# Fitting a helical minibinder to a Bacteroidota pyrophosphohydrolase

The target is a guanosine-3',5'-bis(diphosphate) 3'-pyrophosphohydrolase from Bacteroidota, possibly just one domain of the full protein. The site runs along a helix near its N-terminus, rich in aromatic and aliphatic side chains, and extends onto a neighbouring patch. All structures and outcomes here come from computational prediction, not from measurement.

Target sequence: MNTARLFLLYFYLSTITELNNHYLYHMQEILEKAIQIAVNAHFGQTDKTGAPYIFHPLRVMGRVSSTEERIVAVLHDVVEDTSVTFEDLVEAGIPKHLVLILRILTRKVDTPYEGYIEKIGENSVATAVKIADLTDNMDASRLPKITEDDFTRLQKYSESLRYLKSISGIK

Starting binder, with 75 residues and three helices: SKEVDIFFDDVESAIKNYIEKFVIEDPPIIRELFRVLKKLRKLMREAMENPGDEEVLQKVLETGAEFKKVLHRLL

Predicted structure:
């Protein structure tokens, strides 16, 4: 093996490693920022049981594995349920490609639910986060009473969960 | 020569992906980075075709250091 080839391998590996290390560092910093944003944005909100709302996005974040999935998970209700906008997220440093995924996860009023779920299924990060979201929302142990509206919602969620799991391979 | 192009194509793609993901908007630094990368690719091809040419290898080392300097300014 000659010296030039050794330099080529060293140059390649060191450059790829440096880019990956800076990516990982940057994404971890962004995740911490995302958690801070979610905590501040949901402050004072409660869920159906009267518990702090922030526990839902934190539980959803805990059900997914990649840093990009975790950023999206912890932020997934921020625009829908608070005064924070997608533009605020971009200005705060959330990568544009993750903000686009958050737009997919934020249902517009005029979009049929089935079409919304199908669009989510086209993106692997959105799919993983939505599966985690549906799983948390379907945890009957946290419901004080199952109403007729809850039953209808749970049927819709179960169908959506089955569909997304079938196209993704996530169990 | 093929091996050089495979590795440099992969480095180039990795840099472009990083720039896109973090929306880096610094055309002078980006232009300089790819200029130096192109220069390094040419020198690397020459070094692989002329094993034992210490003058070409020295240029590879110097240009590699230049590339890393510019990369660190981008990162």
């Amino acid at each position: 093996m000659n010296t030039a080839r050794l330099f080529l391998l060293y140059f390649y590996l060191s450059t790829i490693t440096e880019l990956n290390n800076h990516y990982l560092y940057h994404m971890q910093e962004i995740l911490e920022k995302a958690i801070q944003i979610a905590v501040n944005a949901h402050f004072g909100q409660t869920d159906k049981t009267g518990a702090p709302y922030i526990f839902h996005p934190l539980r959803v974040m805990g059900r997914v594995s990649s840093t990009e999935e975790r950023i999206v998970a912890v932020l997934h209700d921020v625009v829908e349920d608070t005064s924070v906008t997608f533009e605020d997220l971009v200005e705060a440093g959330i990568p544009k490609h993750l903000v686009l995924i958050l737009r997919i996860l934020t249902r517009k009023v005029d979009t049929p639910y089935e079409g919304y779920i199908e669009k989510i299924g086209e993106n692997s990060v959105a799919t993983a986060v939505k599966i985690a979201d549906l799983t948390d929302n379907m945890d009957a142990s946290r419901l004080p009473k199952i109403t007729e509206d809850d039953f209808t919602r749970l049927q819709k969620y179960s169908e959506s969960l089955r569909y997304l799991k079938s196209i993704s391979g996530i169990k | 020569s093929k091996e050089v192009d495979i590795f440099f194509d992969d480095v180039e793609s990795a840099i472009k992906n990083y720039i896109e993901k973090f929306v880096i908007e610094d055309p002078p630094i980006i232009r300089e980075l790819f200029r130096v990368l192109k220069k390094l690719r040419k020198l690397m091809r020459e070094a692989m075709e002329n094993p034992g040419d210490e003058e070409v290898l020295q240029k590879v080392l110097e240009t590699g250091a230049e590339f890393k300097k510019v990369l660190h300014r981008l990162l």

Each mutant is made from the best design so far and compared with it. Swaps are always in the binder and carry forward only where stated.

## The start of the target helix

What does L57→A + L61→V do in the binder's third helix? Predicted affinity stays about the same. The leucines rest against target T3 and F7, respectively, whereas alanine has no lasting contact and valine only grazes F7. Neither leucine appears essential.

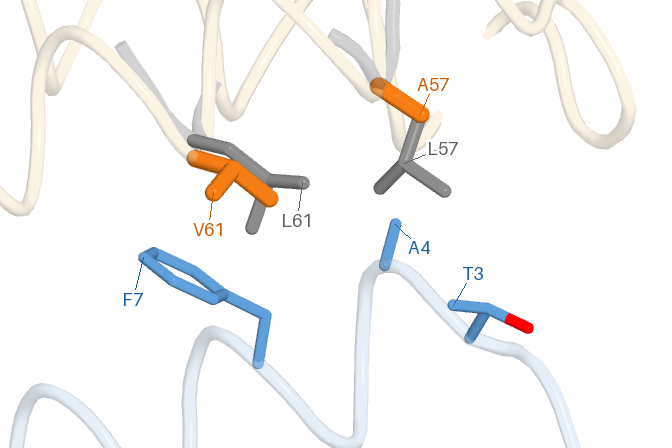
L57→A + L61→V beside target T3, A4 and F7, with old side chains in gray, new ones in orange and target residues in blue. In every panel, a dashed line is a polar contact in that particular model; the description keeps to bonds found in a majority of the models.

Does M48→F, in the second helix, make a difference? It is expected to neither help nor hurt. The ring keeps methionine's contacts with target A4 and R5 and adds L8, but binder E3 loses its own contact with L8, perhaps an even trade.

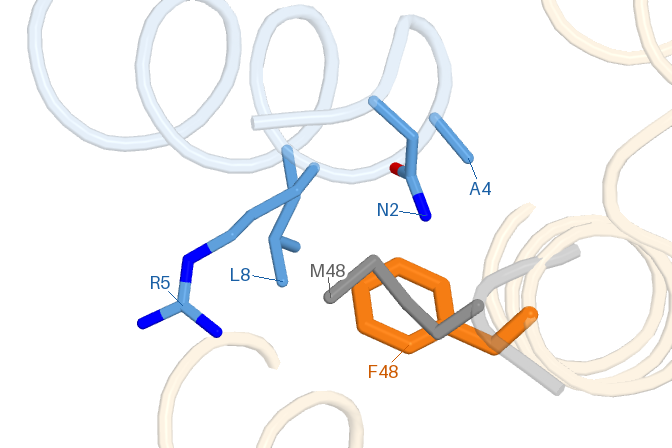
M48→F near target N2, A4, R5 and L8.

How does E3→D + M48→R fare? It performs much like the start in silico. The shorter aspartate loses the salt bridge to target R5 and only brushes L8, while arginine gives up close packing on target A4 and R5. The contacts don't explain why these losses cost so little.

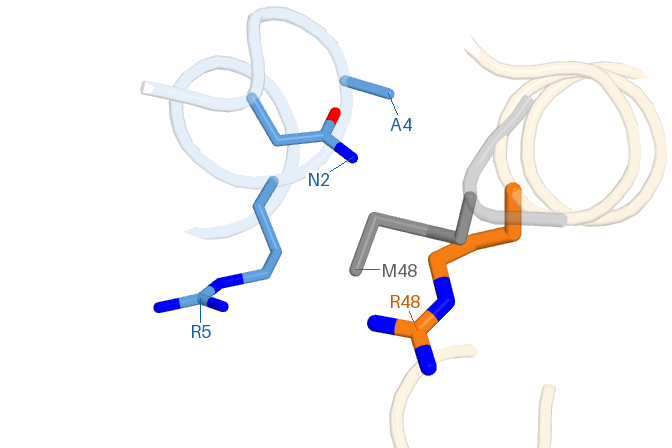
M48→R with target N2, A4 and R5.

What about L61→M alone? Predicted affinity is essentially unchanged. Methionine lies against target F7 as leucine does, one hydrophobic side chain standing in for another.

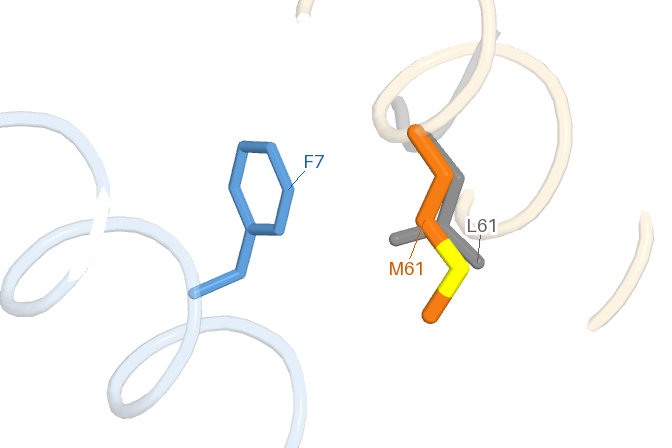
L61→M next to target F7.

## Along the helix and onto the neighbouring patch

What follows from F22→S + K68→N? The mutant comes out about level in silico. Binder F22 packs against target Y23, H26, M27 and I30, while serine merely skims the first two. Asparagine drops lysine's hydrogen bonds to target S14 and T15 and its salt bridge to E18, and binder V23 leaves target K96. The contacts alone would suggest a penalty, yet no clear one appears.

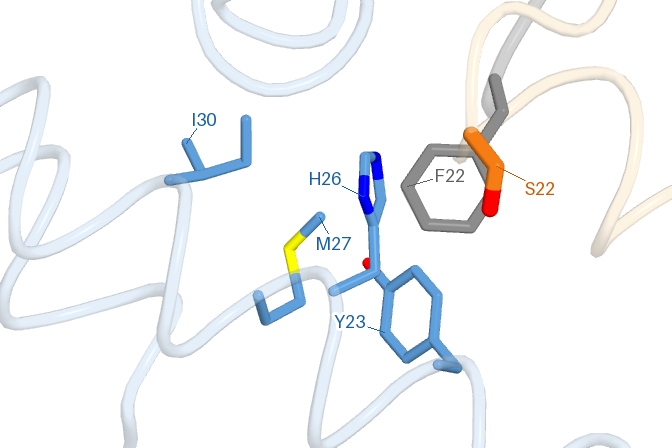
F22→S facing target Y23, H26, M27 and I30.

Does M44→I, a branched replacement in the second helix, matter? Little change in affinity is expected. Isoleucine holds on to target F7 and L8 but not A4, and binder E3 slips off target L8. Both lost contacts seem dispensable here.

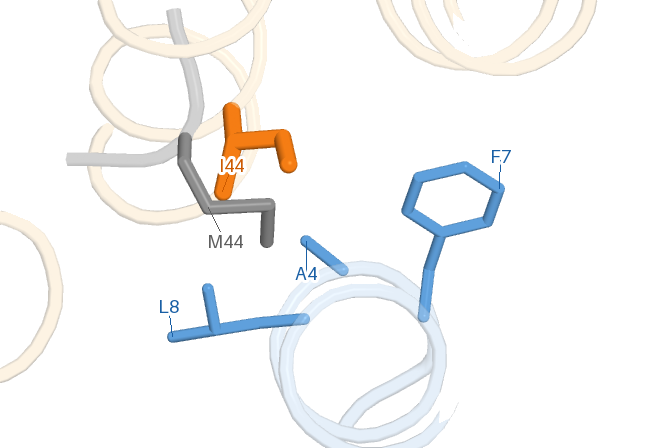
M44→I among target A4, F7 and L8.

What happens with V23→D, in the loop after the first helix? This swap is expected to enhance affinity, and the mutant becomes the best design so far. Valine simply leans on target K96. Aspartate keeps that contact and adds a hydrogen bond to the lysine's backbone, while binder E25 gains a salt bridge to its side chain. An acidic loop plausibly suits this positively charged spot because it can engage both parts of the residue.

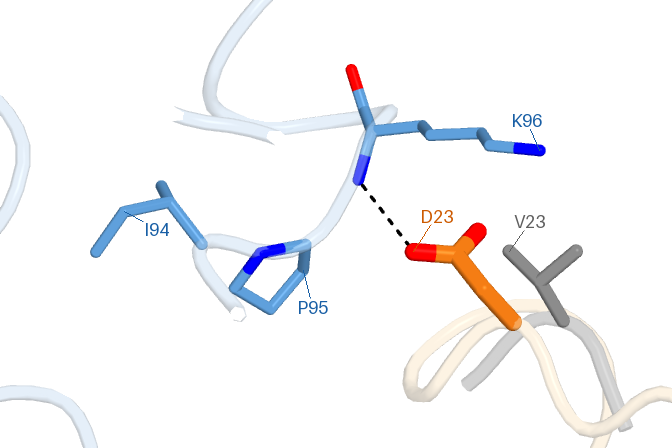
V23→D alongside target I94, P95 and K96.

Where does F22→M + K42→G lead? Predicted affinity is higher, and both swaps are carried forward. Methionine keeps target Y23 and H26 but lets go of M27 and I30. Binder K21 gains packing on target Y23, and binder L75 loses target E18. Position 42, in the second helix, has no stable target contact before or after. The contacts offer no clear explanation, and neither swap can take the credit alone.

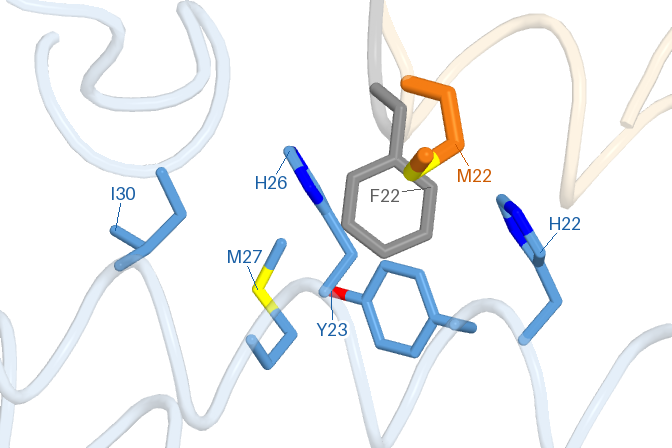
F22→M with target H22, Y23, H26, M27 and I30.

How does D23→Q + M48→F compare? It underperforms in silico and is dropped. Glutamine preserves the packing and backbone hydrogen bond at target K96, but the salt bridge from binder E25 disappears. Phenylalanine again adds target L8. Since M48→F alone is neutral in the starting design, suspicion falls on the loop, where the hydrogen bond may not be enough without the charge pairing.

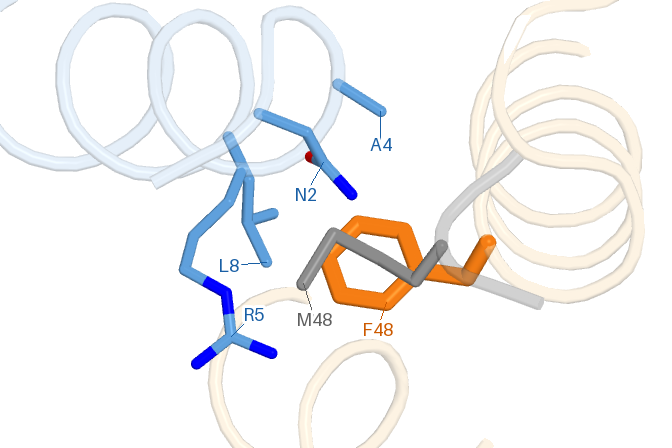
M48→F beside target N2, A4, R5 and L8.

What is the effect of Y18→L + M22→Q in the first helix? The pair is expected to reduce affinity. Tyrosine spans target L19, H22 and Y23, and leucine misses L19, although binder I15 and L71 pick it up. Glutamine stays on target H26 but trades Y23 packing for a hydrogen bond to H22, and binder V11 loses target F11. Poorer hydrophobic coverage may be responsible, though the two swaps cannot be separated.

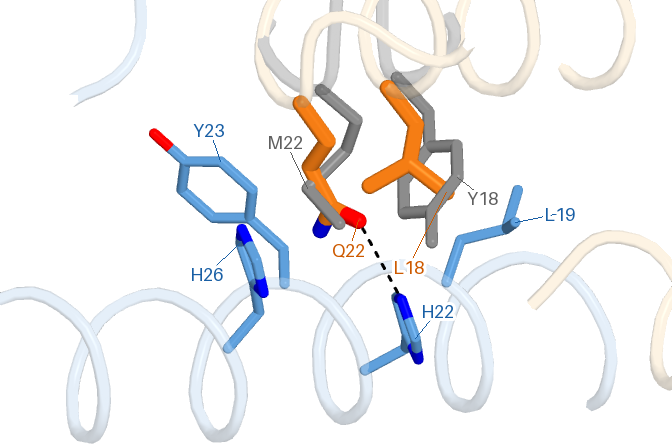
Y18→L + M22→Q against target L19, H22, Y23 and H26.

## The hydrophobic face and its polar rim

Does the added bulk of A47→V + L71→F change things? Predicted affinity holds roughly steady. Glancing contacts become closer ones, with valine on target A4 and phenylalanine on T15, E18 and L19, and binder L40 gains target F7. However, binder M44 loses target A4 and binder K68 loses its hydrogen bond to T15, which may offset the gains.

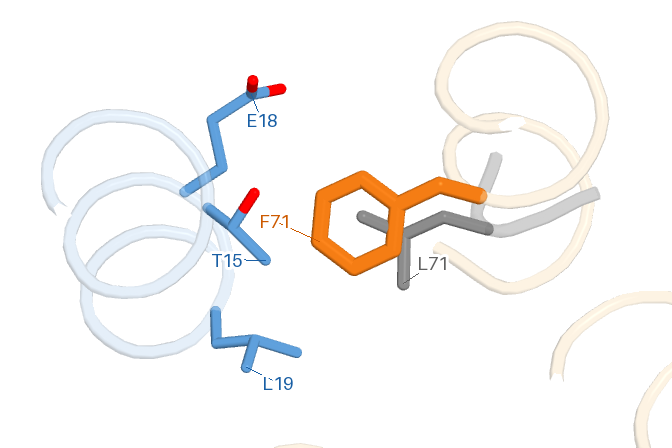
L71→F near target T15, E18 and L19.

And L71→M by itself? It roughly ties with the best design so far in silico. Methionine settles on target T15 and E18, which leucine hardly reaches, and binder L75 regains E18. Extra packing here again seems to bring little.

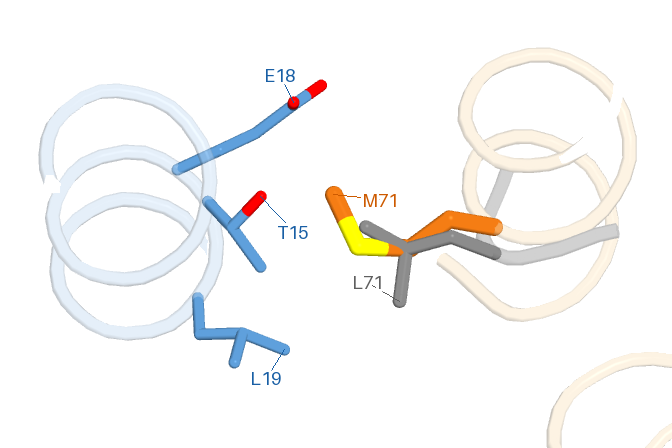
L71→M with target T15, E18 and L19.

What comes of V4→L + L61→A? No appreciable shift in affinity is predicted. Leucine firms up a faint contact with target L8, while alanine largely withdraws from target F7. Elsewhere, binder L40 and L57 gain target F7 and A4, respectively, as binder F7 and M48 lose target L9 and A4. The packing looks redistributed rather than improved.

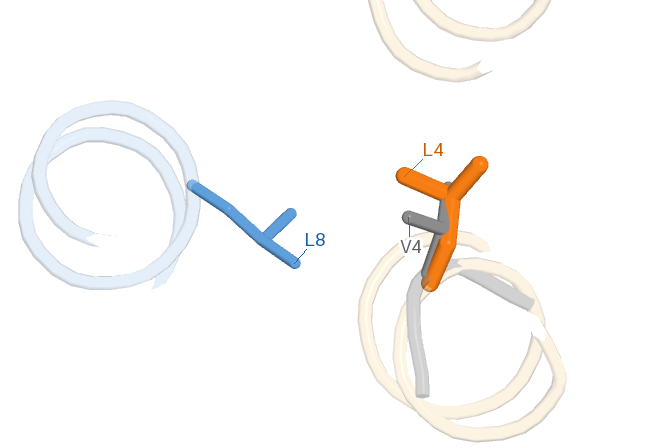
V4→L next to target L8.

How does the design respond to F8→V + K68→R? Its computed affinity hardly moves. Valine loses the ring's contacts with target L8 and F11, while binder M44 gains F11 and leaves A4, possibly compensating. Arginine, also long and positive, reproduces lysine's hydrogen bonds to target S14 and T15 and its salt bridge to E18.

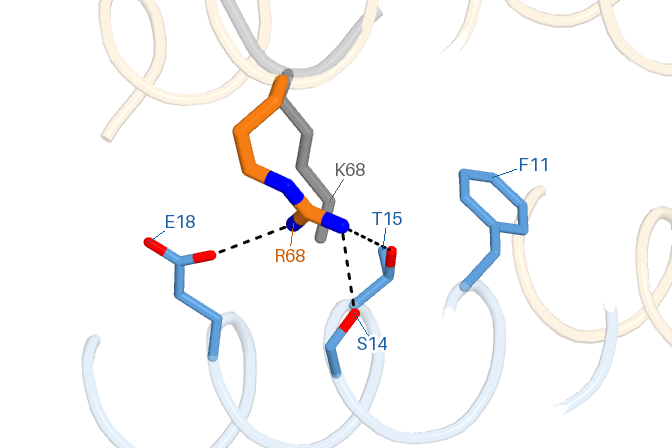
K68→R among target F11, S14, T15 and E18.

Is anything altered by I15→V + P51→Q? In silico, the result is about even. Valine, like isoleucine, only brushes target L19. Glutamine, in a binder loop, turns proline's faint contact with target N2 into packing and a hydrogen bond, and binder K68 gains target F11. A hydrogen bond at the rim may do little more than replace one with water.

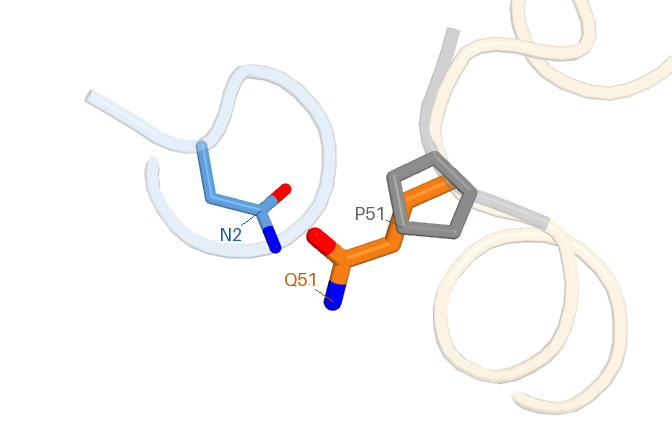
P51→Q beside target N2.

What if F67→Q puts a polar side chain in the third helix? Expected affinity remains similar. Glutamine keeps the ring's contact with target F11 but not T15, and binder I15 gains target L19. Binder K68 loses its polar links to target S14, T15 and E18, another sign that this network may be optional.

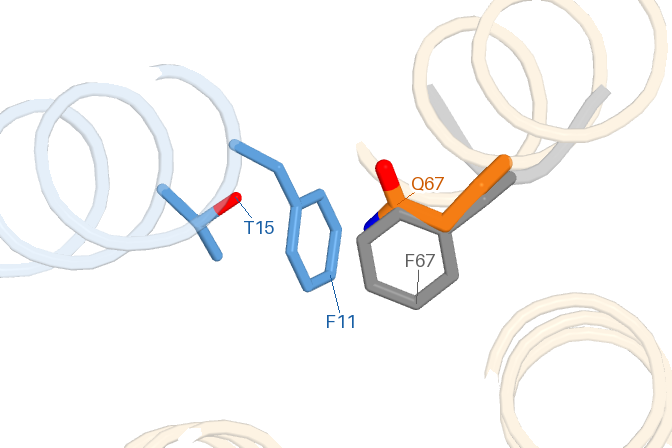
F67→Q facing target F11 and T15.

## The two ends of the site

Does the new charge in L57→D register? Predicted affinity is about where it was. Leucine sits against target T3, which aspartate scarcely meets. Like the earlier alanine at this position, it suggests that this edge contact contributes little.

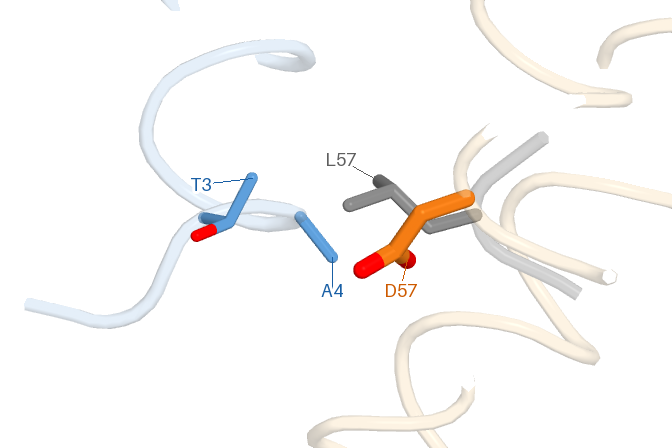
L57→D near target T3 and A4.

What does D23→W + F67→T bring? It is expected to hurt badly. Tryptophan spreads over target V90, I94, P95 and K96, but the backbone hydrogen bond to K96 and the salt bridge from binder E25 both vanish. Threonine keeps target F11 and loses T15. Binder V11 also leaves target F11, while binder K68 and I15 gain F11 and L19, respectively. The loop's lost polar contacts are a plausible cause, although threonine, a relatively poor helix former, may share the blame.

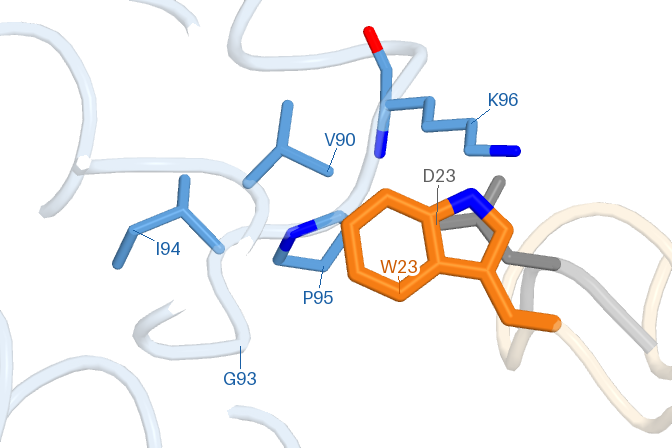
D23→W with target V90, G93, I94, P95 and K96.

## What this target wants

The best design overall carries F22→M + V23→D + K42→G. It far outperforms the start in silico, and its interface is predicted with confidence.

Its sequence: SKEVDIFFDDVESAIKNYIEKMDIEDPPIIRELFRVLKKLRGLMREAMENPGDEEVLQKVLETGAEFKKVLHRLL

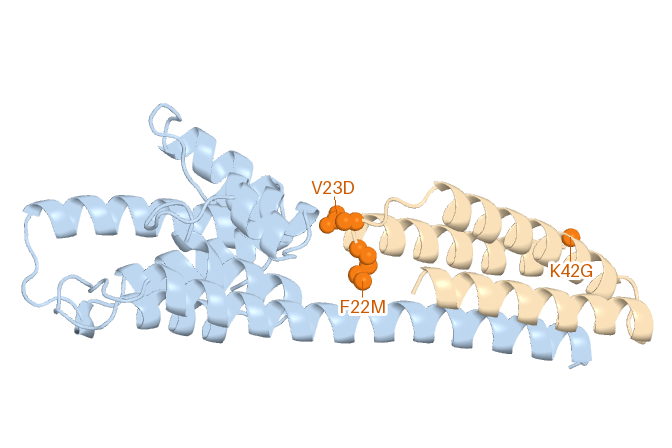
The whole final complex, with the target in pale blue, the binder in pale orange and side chains that differ from the start as orange spheres.

The predictions favor a hydrophobic face laid along the target helix. Binder F7, F8, V11, L37, L40, M44, V60 and F67 cover the stretch from target F7 to Y12, and binder D10 hydrogen bonds to Y12. Several of these are never varied, so their importance is inferred from contacts alone. Farther along, the favored pair is tyrosine at binder position 18 and methionine at 22, covering target L19, H22, Y23 and H26. Glycine at 42 accompanies that methionine, with its own role unresolved.

Binder positions 48, 57, 61 and 68 tolerate varied side chains, and extra packing at 4, 47 or 71 brings no evident predicted gain. The clearest preference is for aspartate at 23, bonding to the backbone of target K96 while binder E25 pairs with its charge. The predictions favor keeping that acidic loop, and avoiding both the combinations that put glutamine or tryptophan at 23 and the pairing of leucine at 18 with glutamine at 22.